Side-chain substitutions in a minibinder against SixA

The starting design is a 69-residue minibinder that lays its third strand alongside a strand of its target, the phosphohistidine phosphatase SixA from Cyanophyceae. All structures and binding effects described here are predicted by computation, not measured in a laboratory.

Target sequence: MPSLYLIRHGIAADRESYDSDRDRPLTPEGRKKTQQVASRLHDLGLRFDLLQTSPLARAQQTAAIFADTFPNCPVQEAAELAPDGNFERWRERAIQWLFQQPQPSKASLGIIGHEPDLTTWAELLIWGEAKGVLVLKKAGIIGISLPIPQPEITWQGNGILFLSIPPKLLI

Starting binder sequence: MTIEEKIEELRKKFKELGYKNTEVYEVYGAIMIEYKGEPILAVKNSSDLDVEEIIKLYMKIKKLLEAIQ

The predicted pose of the binder on its target:
């Protein structure tokens, strides 16, 4: 089954310090913690065939840290990963990407974004609707196994949660 | 099996394995399994996974998490 990893951006600067939310960077502490998380995930044997990131600065900086840690990890900006992004449009594009992979059944996709969108998307994938049950901390990760799409098999409600780790369990 | 029967069998098996930090419950028609208070496996009851397959997945994830610490 292909794997999807949902990653919340690291600790960012306070909103009051920046005129535009999209430009808020990771704090020095946020960068360090994110580096430690990425290193531990690499030690666990996680890999990514692609990392997609929200266009917001804190997400891009998180993606850059992951790309520096994981070998052969291309990074792509995805507008759908911005706050309030369109899940169905992201899902359609992710499925297109999946079928372009040499072995779709072994493909690994990481996405870097924001709350509450990522836990909403995770719950849509796992049980078909958002219930507000899952918690995703900054620099935390959720892993979901997904079926290869078929005419009668969609992703929504068919995901298997196999990983949910806050930073404190990694570092 | 019903979701309730699967959950009861999972609880029995985890008790027999001595898994003290493992909780099993239903969330919206899915089986949720927590390790040390963190949800690490969720399986929809209509899944083709039987109880033994669910246990194998959970044991693999648990072993992975324990290897970090």

In the binder's third strand, Ile40 and Ala42 form backbone hydrogen bonds with target Leu163 and Leu161. On one side, binder Val27 and Met32 rest against target Trp127. On the other, the binder's second helix sets Ile61, Leu64, Leu65 and Ile68 against a nonpolar surface formed by target Leu44, Phe162, Ile165 and Leu170.

Each variant is compared with the baseline, the best design so far. Residues belong to the binder unless marked as the target's.

1. For leucine 65 to aspartate, the predicted change in binding is a large decrease. Leu65 lies against target Ile165, whereas the variant has no reliable placement on the target. Burying a charge on this nonpolar surface is probably too costly, and leucine stays.

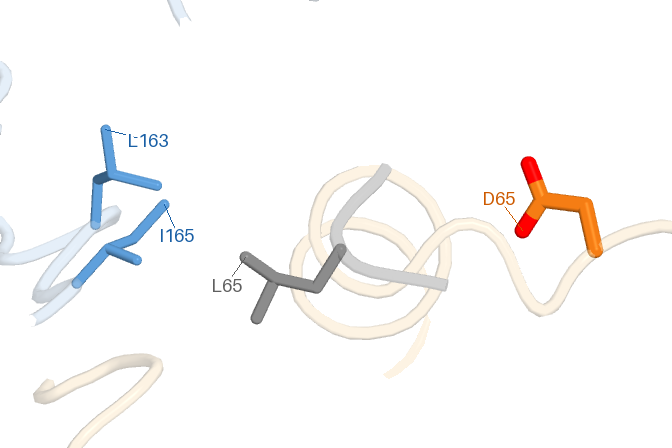
Leucine 65 to aspartate, overlaid on the earlier pose near target Leu163 and Ile165, with the old side chain gray, the new one orange and target residues blue. Throughout, dashed lines are the polar contacts of just the one model drawn; only those that persist from model to model count as bonds in the text.

2. The variant combining leucine 41 to serine, lysine 44 to arginine and leucine 49 to tyrosine is expected to bind less tightly than the baseline. Strand residue Leu41 and loop residue Leu49 only graze target Ile160, as Lys44 does target Gly157. The variant cannot be positioned with confidence and is dropped, with no single substitution identifiable as the cause.

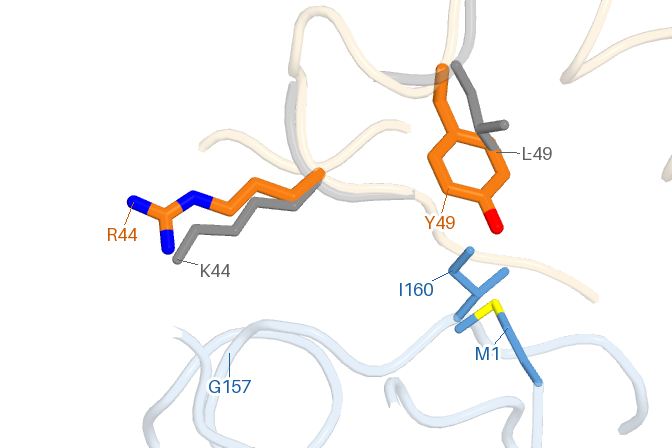
Lysine 44 to arginine and leucine 49 to tyrosine, overlaid on the earlier pose near target Gly157 and Ile160.

3. What alanine 30 to valine does to predicted binding is weaken it. Ala30, in the second strand, lightly touches target Trp127. The variant's binding arrangement is uncertain, so contacts cannot explain the loss. The baseline stands.

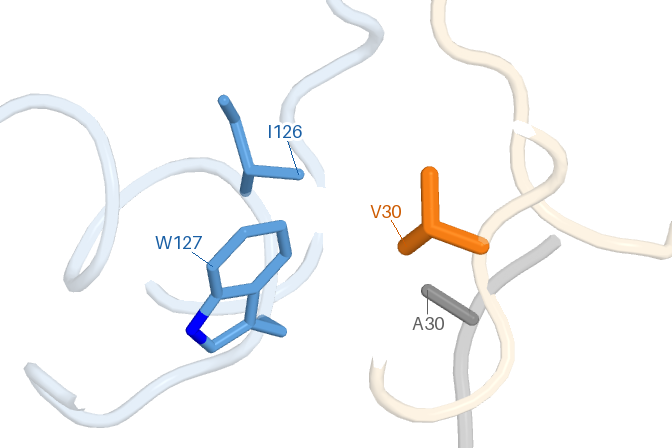
Alanine 30 to valine beside target Ile126 and Trp127.

4. With isoleucine 61 changed to phenylalanine, affinity is expected to increase. Both side chains reach from the second helix to target Phe162, but an aromatic ring may fit it better. Elsewhere, Ala30 gains contact with target Trp127 and Ile68 with target Ile165, while Pro39 shifts from target Leu134 to Ser164. This variant becomes the baseline.

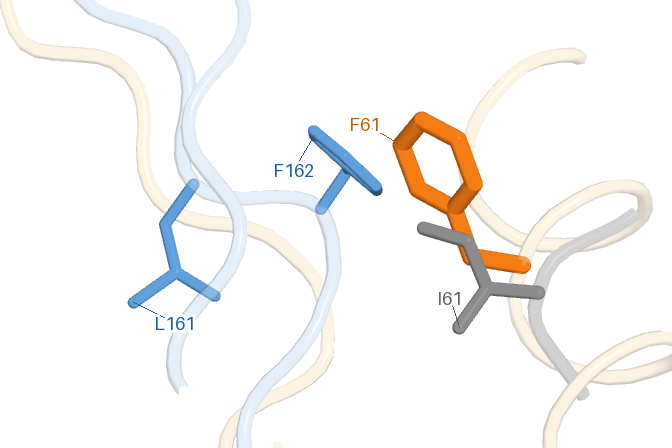
Isoleucine 61 to phenylalanine beside target Leu161 and Phe162.

5. Against the baseline, the variant with proline 39 to isoleucine and phenylalanine 61 to tryptophan loses on computed affinity. Ile39 reaches target Leu134, Trp61 adds contact with target Leu163, and both form hydrogen bonds, but Ile68 leaves target Ile165. The larger ring may displace the helix, although its effect is not isolated. The pair is set aside.

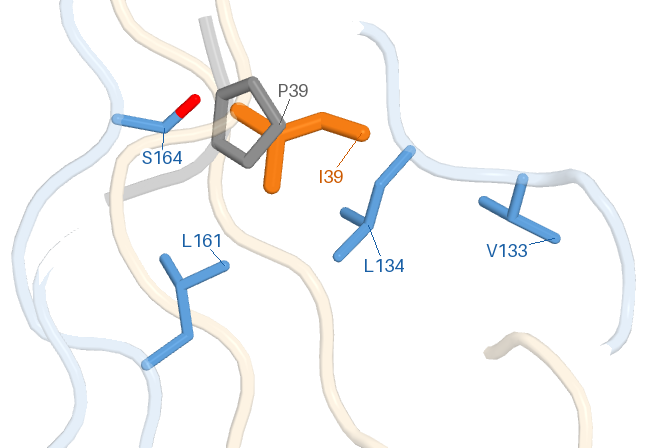
Proline 39 to isoleucine among target Val133, Leu134, Leu161 and Ser164.

6. For isoleucine 40 to alanine, the predicted change in binding is a large increase. Either residue only skims target Leu161, Phe162 and Leu163, so direct contacts do not explain the gain. A smaller side chain may let the paired strands settle together more easily. Ala40 is carried forward.

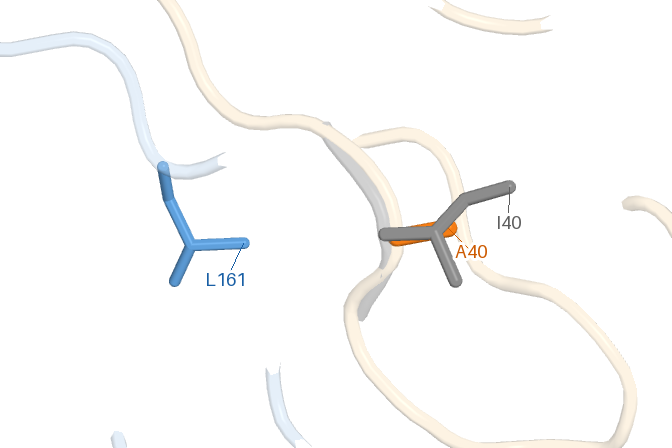
Isoleucine 40 to alanine beside target Leu161.

7. The variant combining valine 27 to leucine, proline 39 to isoleucine and isoleucine 68 to leucine is expected to bind more tightly than the baseline. In the first strand, Leu27 gains a backbone hydrogen bond to target Trp127, as does the adjacent loop residue Tyr28. Ile39 keeps proline's contact with target Leu161 but loses its bond to target Ser164, and Leu68 trades packing against target Leu169 for target Arg40. All three are kept, and their contributions cannot be separated.

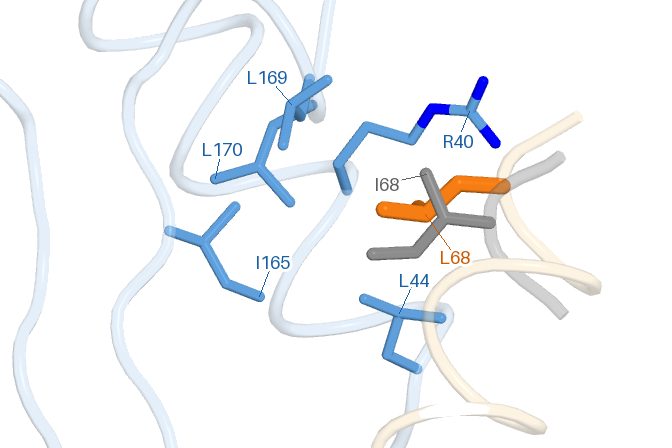
Isoleucine 68 to leucine among target Arg40, Leu44, Ile165, Leu169 and Leu170.

8. Together, isoleucine 39 to leucine and lysine 44 to leucine greatly weaken predicted binding. Leu39 still meets target Leu161, and Leu44 now presses against target Ile126 and Trp127, which lysine hardly reaches. These contacts do not account for the loss, and neither substitution is kept.

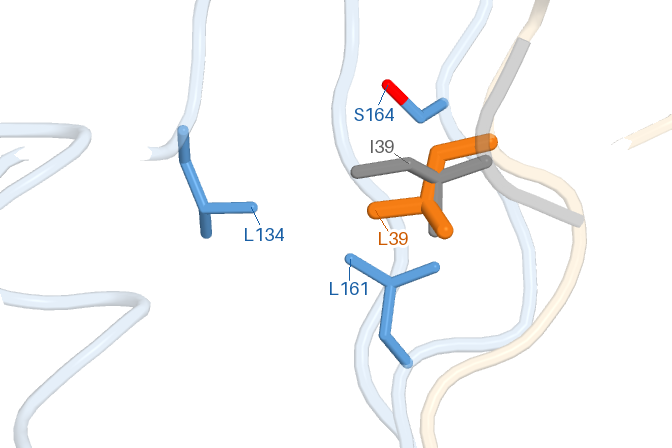
Isoleucine 39 to leucine near target Leu134, Leu161 and Ser164.

9. With asparagine 45 changed to glycine, affinity is expected to fall sharply. Neither residue makes lasting contact with the target, yet Leu27 and Tyr28 lose their hydrogen bonds to target Trp127. Glycine may loosen this loop and disturb the sheet beside it. Asn45 stays.

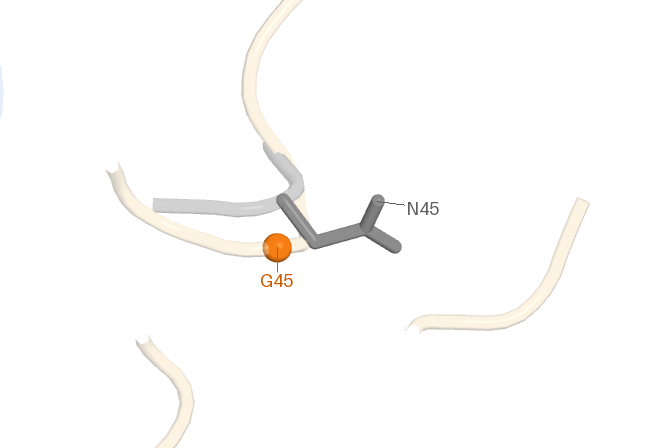
Asparagine 45 to glycine, with no target residue near enough to draw.

10. Against the baseline, the variant with alanine 30 to valine, glutamate 38 to glutamine and leucine 57 to methionine wins on computed affinity. Val30 covers target Ile126 as well as Trp127, and Met57 in the second helix settles against target Ile160, which leucine only brushes. Gln38 retains target Leu169 but releases target Pro166. All three are adopted. Since Val30 alone is unfavorable in variant 3, its effect appears to depend on its surroundings.

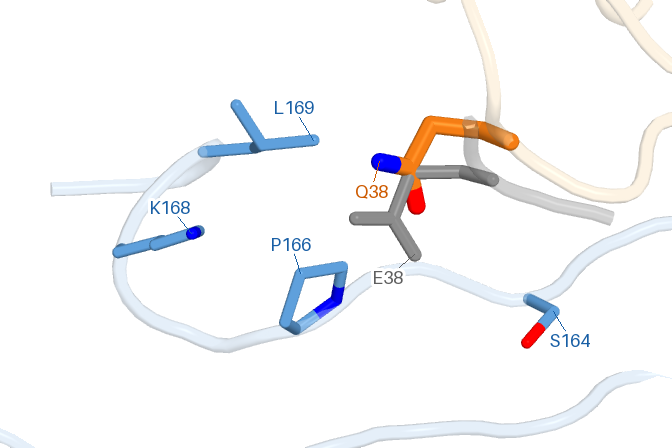
Glutamate 38 to glutamine near target Ser164, Pro166, Lys168 and Leu169.

11. For lysine 44 to arginine, the predicted change in binding is essentially none. Both long, positive side chains touch target Gly157 and hydrogen-bond to its backbone, which may explain the tie despite a lost bond to target Asn158. The baseline keeps lysine.

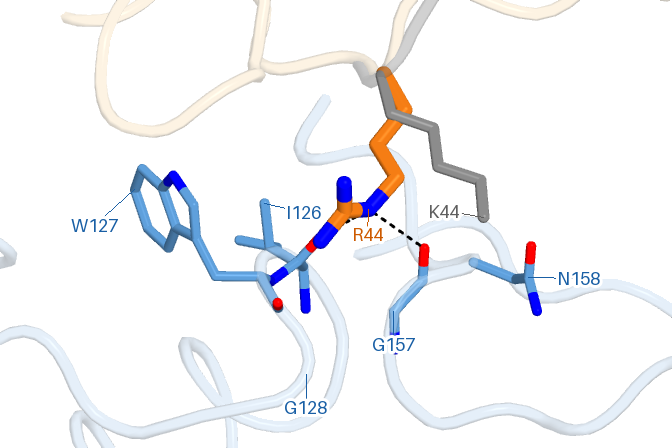
Lysine 44 to arginine near target Ile126, Trp127, Gly157 and Asn158.

12. The variant combining alanine 40 to glycine, leucine 41 to phenylalanine and leucine 68 to arginine is expected to bind far less tightly than the baseline. Leu41 rests on target Ile160 and Phe162, and Leu68 on target Arg40, Leu44 and Leu170, but the variant yields no dependable complex. Glycine may destabilize the strand, phenylalanine may crowd it, or arginine may repel target Arg40. None is retained.

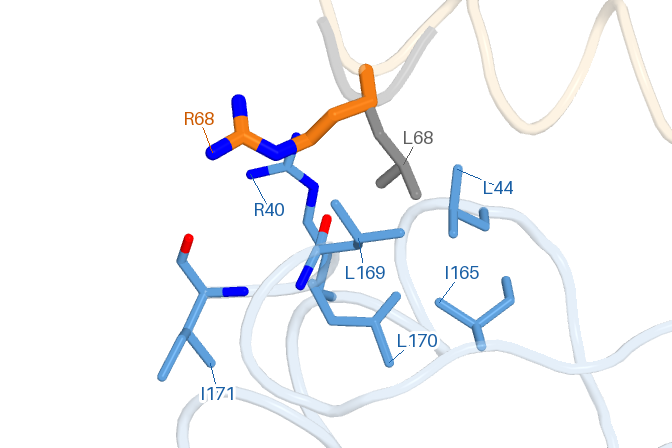
Leucine 68 to arginine, overlaid on the earlier pose near target Arg40, Leu44 and Leu170.

13. The joint effect of phenylalanine 61 to tyrosine and lysine 63 to alanine is to weaken predicted binding. Phe61 by now lies against target Leu163 and Ile165, and tyrosine exchanges the latter contact for a hydrogen bond to the backbone of target Ser164. Helix position 63 has no persistent contact either way. The baseline is unchanged.

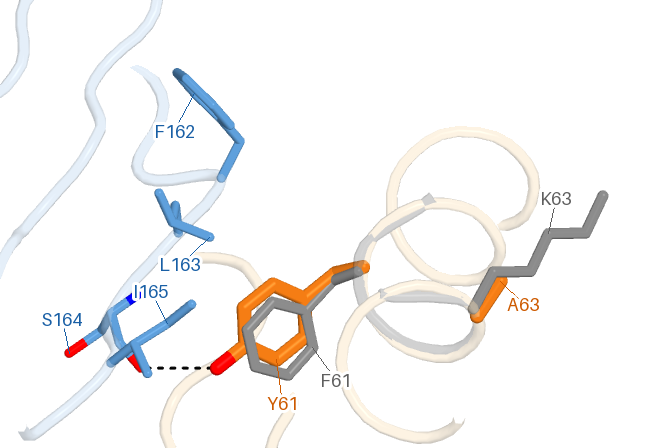
Phenylalanine 61 to tyrosine and lysine 63 to alanine, with target Phe162 through Ile165.

14. With isoleucine 39 changed to serine, affinity is expected to drop steeply. Ile39 covers target Leu161, while the variant finds no convincing position. A small polar side chain probably gives up both nonpolar packing and isoleucine's preference for strands. Ile39 stays.

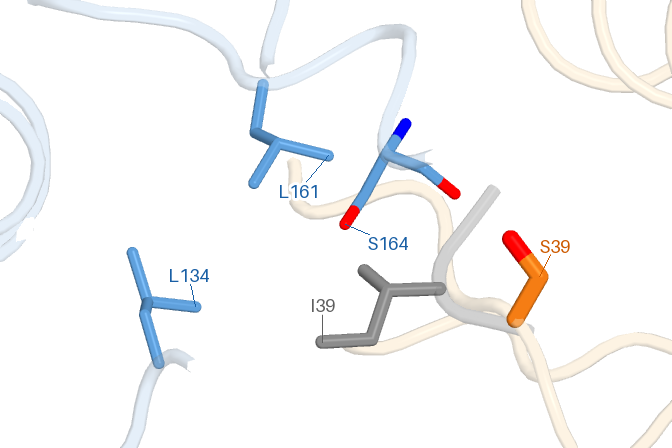
Isoleucine 39 to serine, overlaid on the earlier pose near target Leu134, Leu161 and Ser164.

15. Against the baseline, phenylalanine 61 to tyrosine alone loses on computed affinity. As in variant 13, a bond to target Ser164 replaces contact with target Ile165, suggesting that tyrosine suffices to explain that earlier loss. The bond may not repay the cost of stripping water from the hydroxyl. The substitution is discarded.

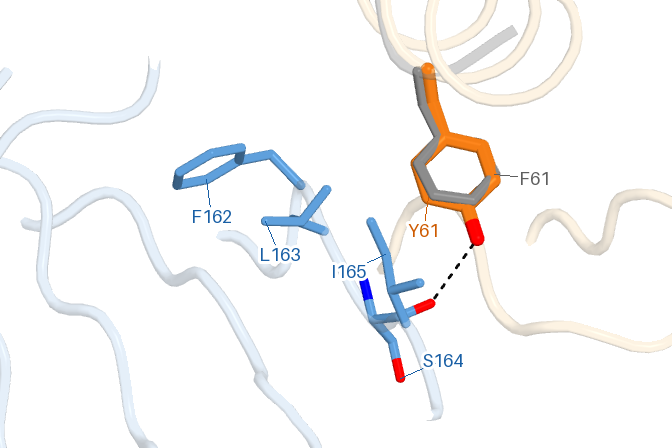
Phenylalanine 61 to tyrosine beside target Phe162 through Ile165.

16. For valine 30 to methionine with glutamine 38 to isoleucine, the predicted change in binding is a large decrease. Both positions keep their partners, but Leu27 loses its bond and packing with target Trp127, and Met57 leaves target Ile160. One or both new side chains may push neighbors out of place. Neither is kept.

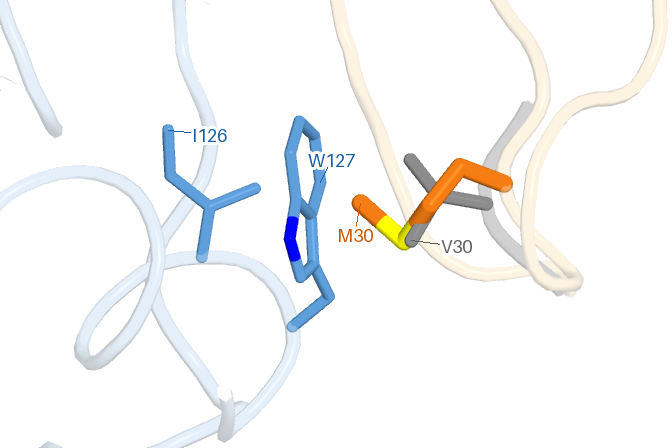
Valine 30 to methionine beside target Ile126 and Trp127.

17. The variant combining phenylalanine 61 to asparagine and leucine 65 to tyrosine is expected to bind more tightly than the baseline. Leu65 only grazes target Leu169, whereas Tyr65 takes over target Leu163 and Ile165 from Phe61 and bonds to the backbone of target Ser164. Asn61 meets target Phe162, and Ile39 gains a backbone bond with target Ser164. The smaller residue at 61 may make room for a ring one helical turn along. Both are adopted.

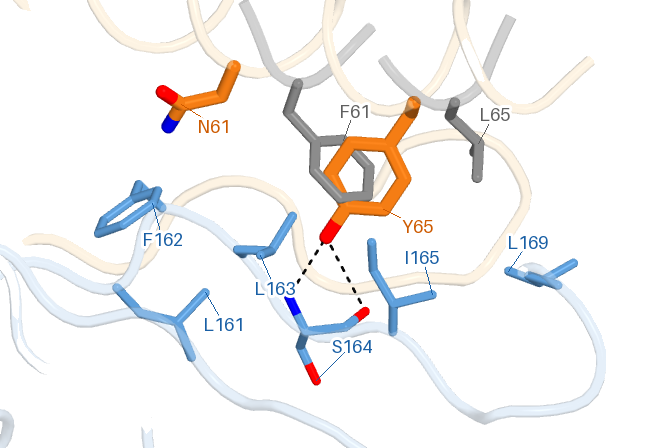
Phenylalanine 61 to asparagine and leucine 65 to tyrosine beside target Leu161 through Ile165 and Leu169.

Variant 17 is the best design overall, with a confidently modelled interface and far better predicted binding than the start. It carries the substituted residues Leu27, Val30, Gln38, Ile39, Ala40, Met57, Asn61, Tyr65 and Leu68.

Final binder sequence: MTIEEKIEELRKKFKELGYKNTEVYELYGVIMIEYKGQIALAVKNSSDLDVEEIIKMYMKNKKLYEALQ

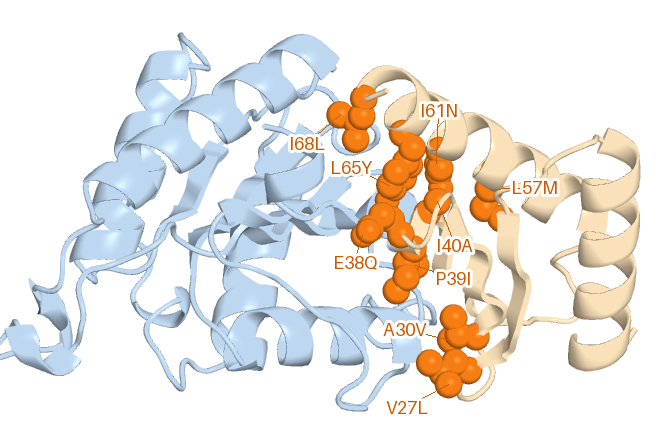
The final complex, with the target pale blue, the binder pale orange and side chains that differ from the start as orange spheres.

The predictions favor a binder that pairs its backbone with the target strand, through positions 39 and 42, and covers the nonpolar surface on both sides. Within the binder strand they favor isoleucine at 39, over target Leu161, and a small alanine at 40. Medium-sized nonpolar residues at 27, 30 and 32 surround target Trp127. From the helix, Met57, Leu64 and Leu68 meet target Ile160, Leu163 and Leu44, respectively, and one aromatic ring covers target Leu163 and Ile165, best supplied by Tyr65 alongside Asn61. Several of these preferences rest only on combined substitutions.

The predictions disfavor aspartate at 65, serine at 39, tyrosine in place of phenylalanine at 61, and glycine at loop position 45. Evidence from combinations also cautions against arginine at 68 and extra bulk at 30 or 41. An added hydrogen bond or contact does not by itself improve predicted affinity, and each must be weighed against what the rest of the interface loses.